The target was the bacterial outer membrane lipoprotein carrier protein LolA.

Target sequence: MFRRRLLHHGPSHFRQRGDVLRFRLPRGIARRGRFGLLGLILLLPLLTAWADSWEGLRAAAQGITSLEARFVQKKTLPMLARPFLSEGRFSYQAPDRLRWEYDRPVRSVLIVNGRDIKRYRKERDGWREDTGAALSVMQTVMEEILHWQQGRFDANPHFEATLETGSEPKVTLTPKDPAWRKMLRRIELTLSRRQAGVMQSVRVVEDERSFTLLEFGQVAVNRPLPAARFRDVE

Starting nanobody, numbered sequentially along the chain: EVQLVESGGGLVQPGRSLTLSCAASGFTNSDDVTGWYRQAPGKQRELVAAIFQDSTNYADSVKGRFTISRDNAKNSIYLQMNSLRPEDTALYYCARHRFELFLSYIVWGQGTQVTVSS

In silico complex, binder last:
Amino acid sequence: MFRRRLLHHGPSHFRQRGDVLRFRLPRGIARRGRFGLLGLILLLPLLTAWADSWEGLRAAAQGITSLEARFVQKKTLPMLARPFLSEGRFSYQAPDRLRWEYDRPVRSVLIVNGRDIKRYRKERDGWREDTGAALSVMQTVMEEILHWQQGRFDANPHFEATLETGSEPKVTLTPKDPAWRKMLRRIELTLSRRQAGVMQSVRVVEDERSFTLLEFGQVAVNRPLPAARFRDVE
Amino acid sequence: EVQLVESGGGLVQPGRSLTLSCAASGFTNSDDVTGWYRQAPGKQRELVAAIFQDSTNYADSVKGRFTISRDNAKNSIYLQMNSLRPEDTALYYCARHRFELFLSYIVWGQGTQVTVSS
Repeated sequence: MFRRRLLHHGPSHFRQRGDVLRFRLPRGIARRGRFGLLGLILLLPLLTAWADSWEGLRAAAQGITSLEARFVQKKTLPMLARPFLSEGRFSYQAPDRLRWEYDRPVRSVLIVNGRDIKRYRKERDGWREDTGAALSVMQTVMEEILHWQQGRFDANPHFEATLETGSEPKVTLTPKDPAWRKMLRRIELTLSRRQAGVMQSVRVVEDERSFTLLEFGQVAVNRPLPAARFRDVE
Repeated sequence: EVQLVESGGGLVQPGRSLTLSCAASGFTNSDDVTGWYRQAPGKQRELVAAIFQDSTNYADSVKGRFTISRDNAKNSIYLQMNSLRPEDTALYYCARHRFELFLSYIVWGQGTQVTVSS
């Protein structure tokens, strides 16, 4: 049979691919106990289903005791002639320890250890700790990051949350406070298809021309982390 | 909370100059992006000039006529507007993009009116 081209039918009926998994239950052979292949097939869908519900997201987060990642951050703003690029590292130790570090262009470190939050910025003569009012907005941001790492999106006191499932699972967060909606339109979190409980990217949208894209890579989960990671600025 | 206060607007004849000032109160970060927007009647708010670290950015319509500068000690930025034209008539807003980790948001001033009347 020749190849066939359809320009006009809107619809070329494309040939079906040949490797089709089929489920059959042999009736007459149950006494022989030949069930091994069926058990393997049933496990595959479970590996990809973690982002199909709020409960799935929360359960996957419980499987993460620690996480390390690198990130690239791109800020697009009308006031900038070009998008502003930053690079850094993120560390998490369940349930309540975070380290958010920018490596370039200017070094800074934010550390959460329980209820203790500290922010440092690198200056010519060493690290300077931020205090007072500088920490108040950061405390709110860190509480949100902890919620995300714990898979707690749908009961967030500050945001309304929606979940889009499927091939590109995404959580969209919209501020509940009208005053915040004037300055922040939404946050979009794209979830990893490879690693359950892991965020692939975060997109923060102020408006149609002002947004930040944060992309995670080199993600390692459940490796031992030293306690000093969440104590020392180094 | 950061508050931005503009001053220096007014009525001027074409070809004259004005200096706008914007002072920030409350906590500020020297790495924030700050600058000026303007909004003419019936038009959308547009970028005029911005300063970030040592870099500046200008709208094409004001290049060569307007100059933005910053005084870090006073938490202030300035817009020197030379060779003013009637089309520069607008409400001028000071703006600051605050960066908190990966989050950013914009803080606006109240605005100062500039009217260039022939």

All structures here were computed, and every effect on binding is a prediction rather than a measurement.

The first mutant, G35R, replaced a CDR1 glycine that only grazed target Met79. It was predicted to bind worse than the starting design. Arg35 found no stable partner, the nanobody shifted, and its Val33 lost target Leu80 while its Tyr37 and Leu47 lost target Met79. A long, charged side chain probably could not be accommodated beside this hydrophobic contact.

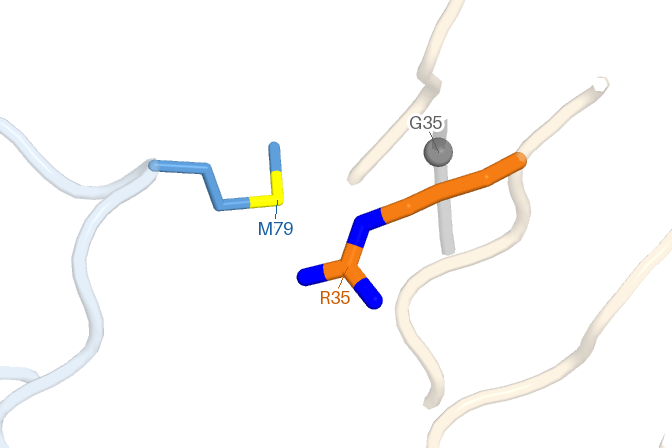
G35R beside target Met79, with the old residue in gray, the new one in orange and the target in blue. Each close-up shows one of several predicted models, with close polar atoms joined by dashes; the discussion ignores those that don't recur across predictions.

V33L+F52M changed two binder residues: Val33 in CDR1, which rested on target Met79 and Leu80, and Phe52 in CDR2, which rested on target Leu80 and Phe84. Predicted binding was about the same, and the parent sequence was kept. Both replacements retained those partners, suggesting some tolerance for hydrophobic exchanges. Elsewhere, binder Glu100 gained a salt bridge to target Arg121, perhaps offset by lost CDR3 packing on target Val137, Val141 and Val204.

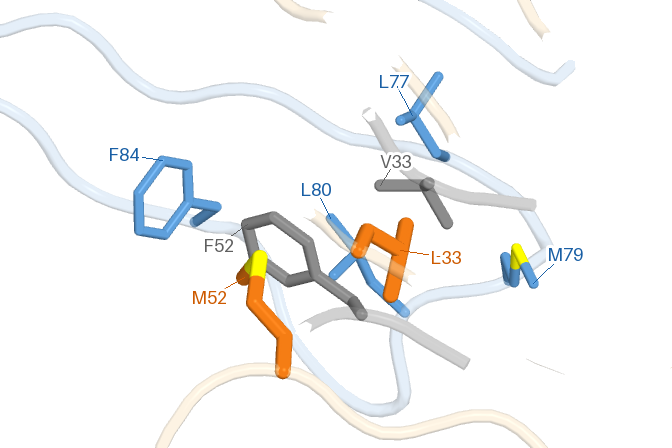
V33L+F52M with target Leu77, Met79, Leu80 and Phe84.

I106W enlarged a CDR3 residue that had no persistent contact with LolA. By the score, the mutant was comparable to the parent sequence, and it was not carried forward. Trp106 reached target Met79, and binder Ser104 gained a hydrogen bond to target Lys75. Why these additions brought no clear benefit was not evident.

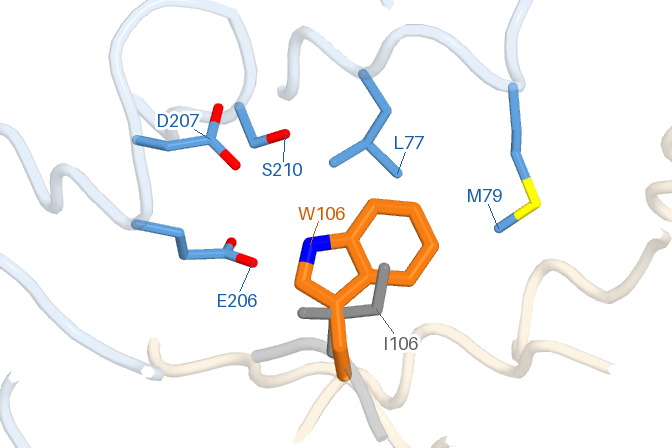
I106W with target Leu77, Met79, Glu206, Asp207 and Ser210.

G35K put lysine in place of the binder glycine at the edge of target Met79. The mutation was predicted to weaken binding. Lys35 itself made only marginal contact with Met79, and the pose moved, again detaching binder Val33 from target Leu80 and binder Tyr37 and Leu47 from target Met79. The resemblance to G35R suggested that bulk, positive charge or both were unwelcome here.

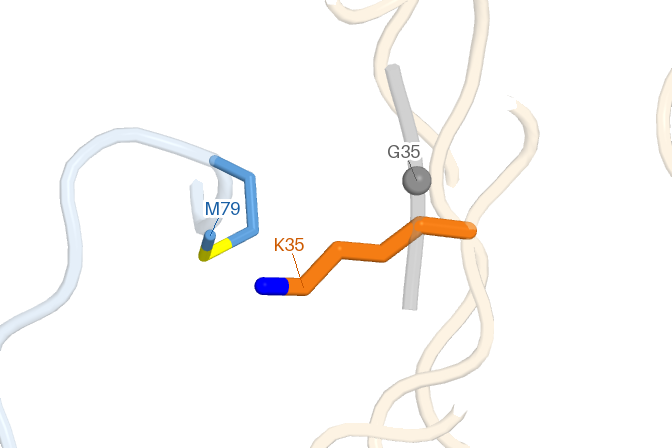
G35K next to target Met79.

V33M lengthened the CDR1 side chain lying against target Met79 and Leu80. This mutant was inferior to the parent sequence by the score. Met33 kept both partners and added target Leu77, so the contacts did not explain the result. One possibility was the cost of fitting a longer, more flexible chain into the site.

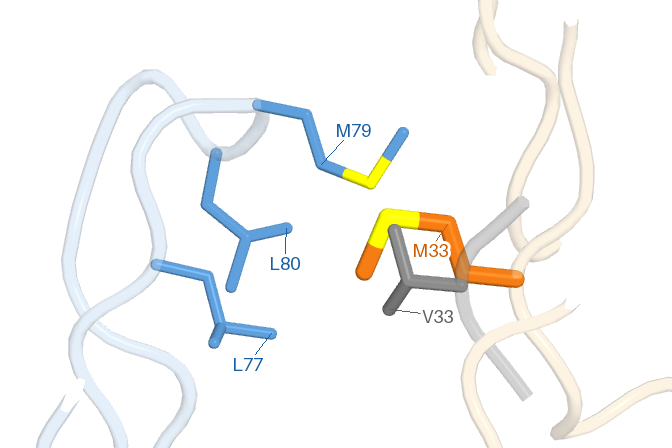
V33M with target Leu77, Met79 and Leu80.

In L103Y, tyrosine replaced the CDR3 leucine that contacted target Val141 and Val204. The mutant was predicted to bind worse. In a shifted pose, Tyr103 touched target Val137 and Val141 but not Val204, and binder Asn57 and Glu100 lost their packing. The larger ring with its polar hydroxyl may have fitted poorly among these valines.

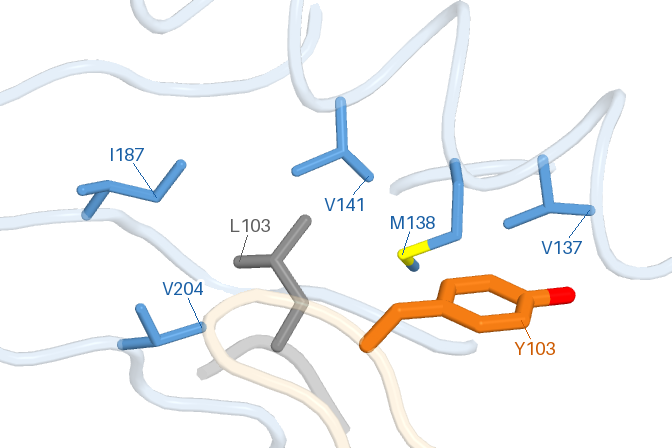
L103Y with target Val137, Met138, Val141, Ile187 and Val204.

N29F altered a CDR1 asparagine in glancing contact with target Arg121. Weaker binding was predicted. Phe29 made no lasting contact, and as the pose changed, binder Phe52 left target Leu80 and binder Glu100 left target Val137. The aromatic ring apparently had no hydrophobic surface to settle on.

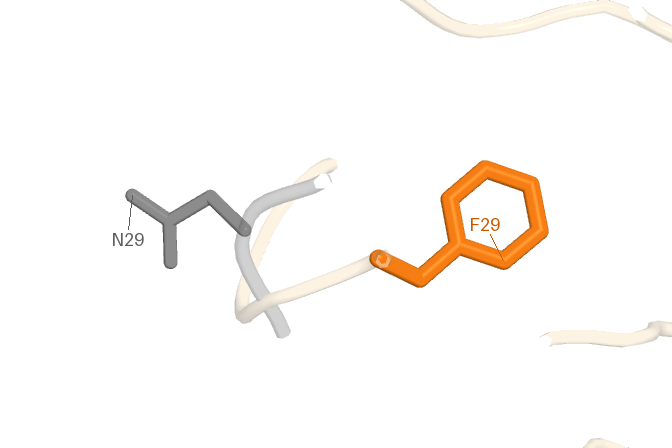
N29F with the old binder laid onto the new pose and no target residue near enough to draw.

Q53G+F102I combined a mutation at CDR2 Gln53, which had no consistent partner, with one at CDR3 Phe102. That ring sat among target Trp100, Ile145, Trp148, Val204 and Leu214, and its backbone hydrogen-bonded to target Lys75 and Tyr102. The pair was predicted to weaken binding. Gly53 remained unengaged, while Ile102, in an altered pose, kept only target Ile145, Trp148 and Leu214. A shorter, β-branched side chain probably filled this pocket less well, although the two mutations were not separated.

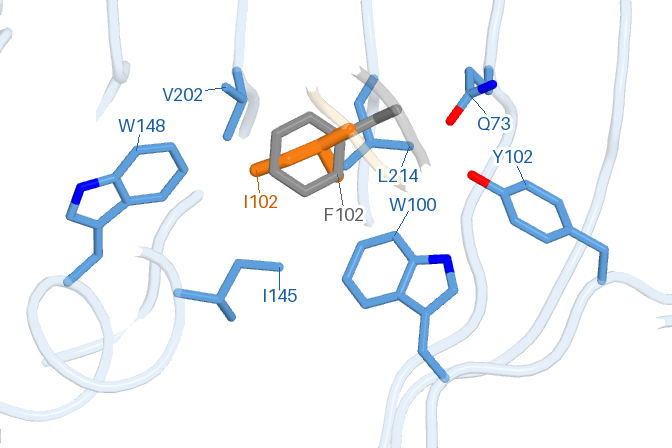
F102I among target Trp100, Tyr102, Ile145, Trp148 and Leu214.

A95L+F102N exchanged the same pocket phenylalanine along with binder Ala95, which lightly brushed target Met79. By the score, the result was inferior to the parent sequence. Leu95 now packed against Met79, but Asn102 merely skimmed target Val137, Val141 and Val204. The pose shifted, and binder Phe99 moved off target Lys75 and Leu77. A small polar amide was a plausible mismatch for the hydrophobic pocket, though Leu95 may also have contributed.

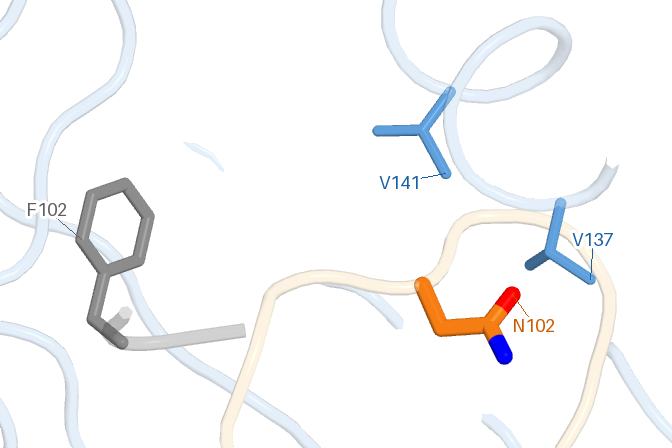
F102N near target Val137 and Val141, with the old binder laid onto the new pose.

N57Y+S104Q replaced CDR2 Asn57, which lay against target Ala81, and CDR3 Ser104, which hydrogen-bonded to target Glu206. This mutant was predicted to bind worse. Tyr57 contacted target Met79 instead, and Gln104 bonded to target Thr212. The rearranged complex lost packing at binder Phe99 and Glu100 and brought binder Arg98 close to target Arg119 and Arg121. Either larger residue might have displaced the nanobody, with charge repulsion adding to the cost.

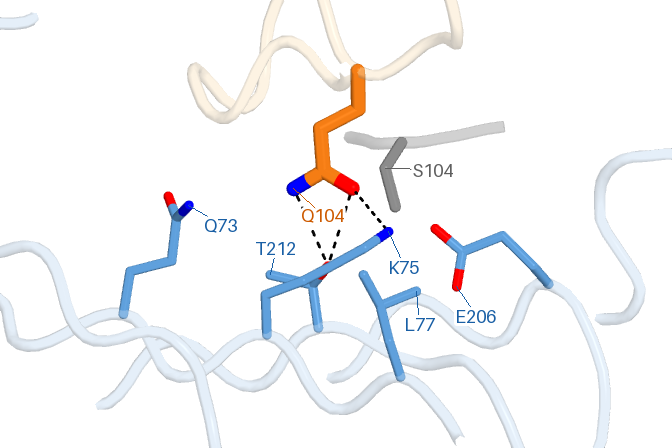
S104Q with target Gln73, Lys75, Leu77, Glu206 and Thr212.

A50F introduced a ring at the CDR2 alanine that touched target Met79. The mutation was predicted to weaken binding. Phe50 still contacted Met79, but the nanobody moved, its Val33 and Tyr37 lost that methionine, and its Asn57 lost target Ala81. The ring probably took up space that had let several binder residues surround Met79 together.

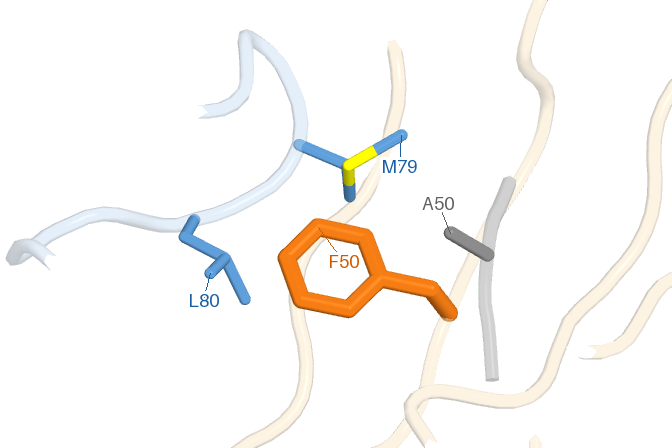
A50F beside target Met79 and Leu80.

V33M+L103V changed binder Val33, adjacent to target Met79 and Leu80, and binder Leu103, which spanned target Val141 and Val204. The double mutant was inferior by the score. Met33 preserved its position's contacts, whereas the shorter Val103 no longer reached Val204. Because V33M had been unfavorable alone, the share due to L103V remained uncertain.

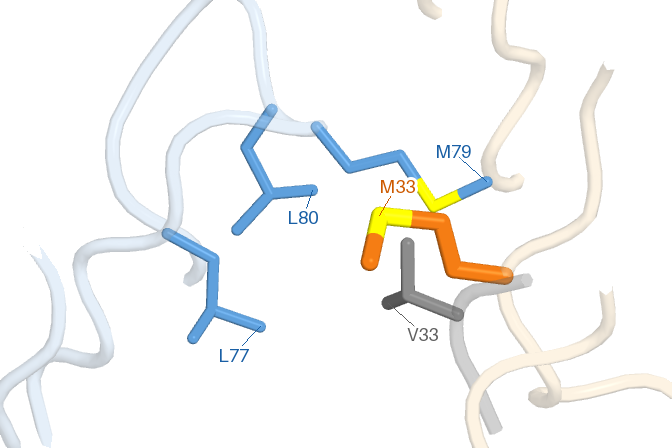
The V33M mutation of this pair, with target Leu77, Met79 and Leu80.

F99M substituted methionine for the CDR3 phenylalanine lying on target Lys75 and Leu77. The mutant was predicted to bind far better and became the parent sequence. Met99 packed against target Lys75 and Thr212. Binder Ser104 gained packing on target Glu206 and a hydrogen bond to Thr212, and binder Val33 reached target Leu77, although binder Phe102 lost its backbone bond to Lys75. A slimmer, flexible side chain may have let CDR3 settle more closely against the target's strands.

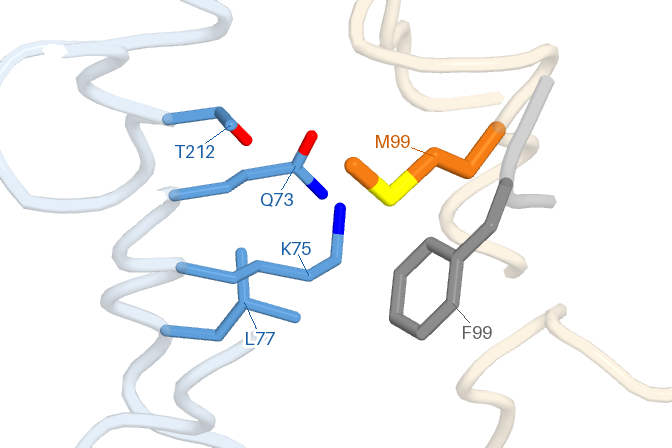
F99M with target Gln73, Lys75, Leu77 and Thr212.

E100I, made on the F99M background, replaced a CDR3 glutamate that lay against Val137 and Met138 in a target helix. It was superior by the score and was carried forward. Ile100 kept both partners, and hydrogen bonds to target Lys75 formed from binder Ser104 and the backbone of binder Phe102, while some packing elsewhere was lost. Isoleucine likely suited this nonpolar surface because it avoided the cost of stripping water from a carboxylate.

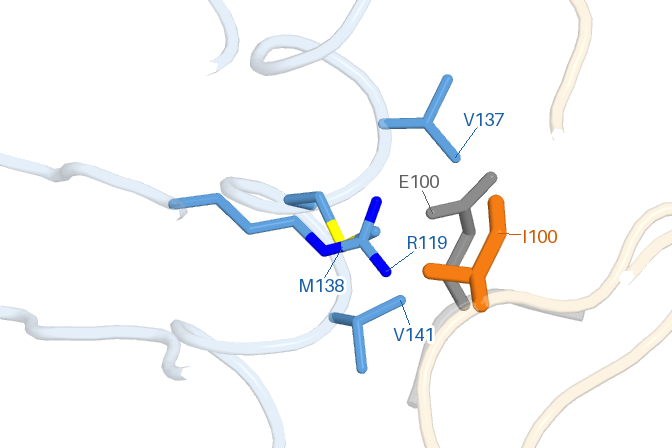
E100I with target Arg119, Val137, Met138 and Val141.

L101V shortened a CDR3 leucine that contacted target Trp100, Leu110, Val141 and Met142 and made a backbone hydrogen bond to target Tyr102. Predicted binding was essentially unchanged, so F99M+E100I remained the parent sequence. Val101 lost Leu110 and Met142 but kept the other interactions, suggesting that leucine's extra reach contributed little.

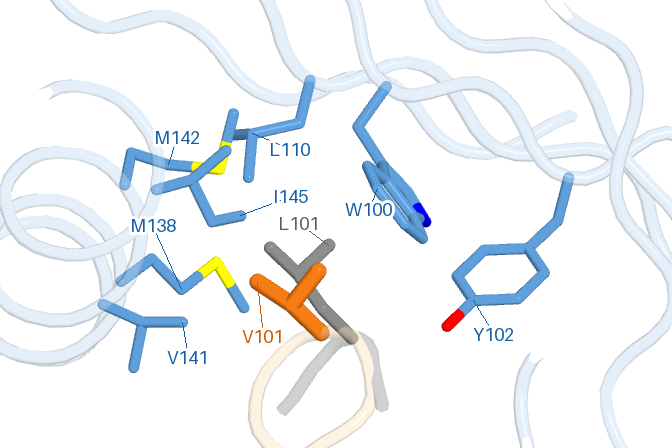
L101V with target Trp100, Tyr102, Leu110, Val141 and Met142.

V33P+F102M altered binder Val33, on target Met79 and Leu80, and binder Phe102, in the pocket formed by target Trp100, Ile145, Trp148, Val204 and Leu214. Together the mutations were predicted to strengthen binding, and both were retained. Pro33 held the same partners as valine. Met102 kept the whole pocket lining, added target Val141, and made backbone hydrogen bonds to target Lys75 and Thr212, the latter replacing one to Tyr102. Binder Met99 gained target Leu77 and Phe84, while binder Asn57 and His97 lost contacts with target Met79. Methionine may have adapted well to the pocket and proline may have stiffened CDR1, but neither was tested alone.

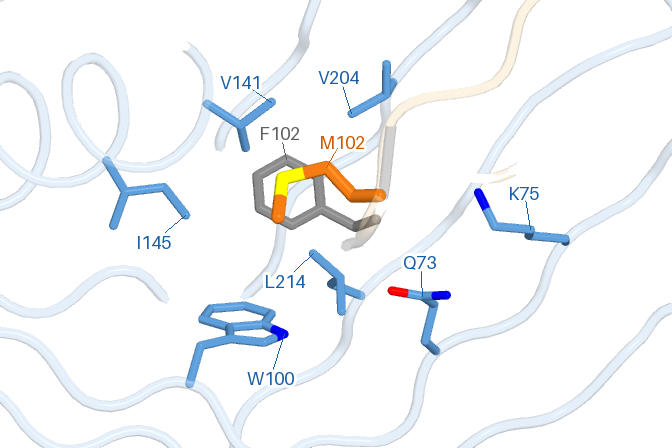
F102M among target Lys75, Trp100, Val141, Ile145, Val204 and Leu214.

The best design of the series was V33P+F99M+E100I+F102M. It was predicted to bind far better than the starting nanobody, and its interface was modeled with confidence.

Final sequence: EVQLVESGGGLVQPGRSLTLSCAASGFTNSDDPTGWYRQAPGKQRELVAAIFQDSTNYADSVKGRFTISRDNAKNSIYLQMNSLRPEDTALYYCARHRMILMLSYIVWGQGTQVTVSS

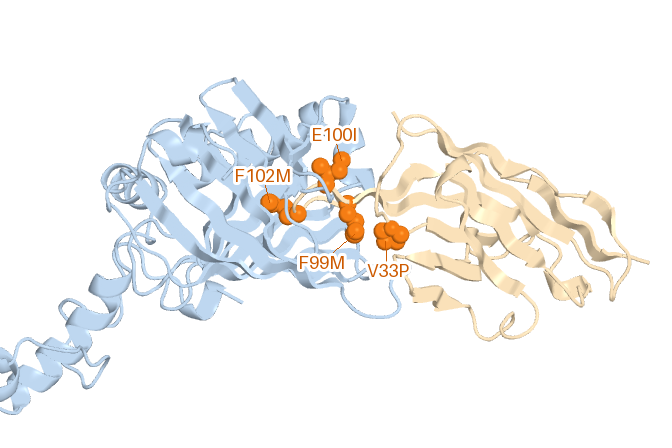
The final complex, with LolA in pale blue, the nanobody in pale orange and the side chains of V33P+F99M+E100I+F102M as orange spheres.

Overall, the predictions favored a binder that engaged two hydrophobic regions of LolA. One was the pocket and neighboring surfaces, held by CDR3. Methionine was much preferred to phenylalanine at binder position 99, and isoleucine was preferred to glutamate at 100. Leucine and valine served about equally at 101, and leucine fared better than tyrosine at 103. Position 102 appeared to need a sizeable hydrophobic residue, phenylalanine or methionine, able to reach target Trp100, Trp148 and Val204 together. In the final model, hydrogen bonds braced this packing, from the CDR3 backbone to target Gln73, Lys75 and Thr212, from binder His97 to target Glu206, and from binder Ser104 to target Lys75.

The other region was the target loop bearing Met79 and Leu80, cradled by binder Pro33, Tyr37, Leu47, Ala50 and Phe52, with Asn57 alongside. Here the predictions favored a compact nonpolar residue at binder position 33 and small residues at 35 and 50, which seemed to leave room for target Met79. Across the binder, they disfavored long cationic side chains at 35, methionine at 33, and aromatic rings at 29, 50 and 103. Isoleucine or asparagine at 102 and enlargement of 57 and 104 were also disfavored, though only on the evidence of double mutants.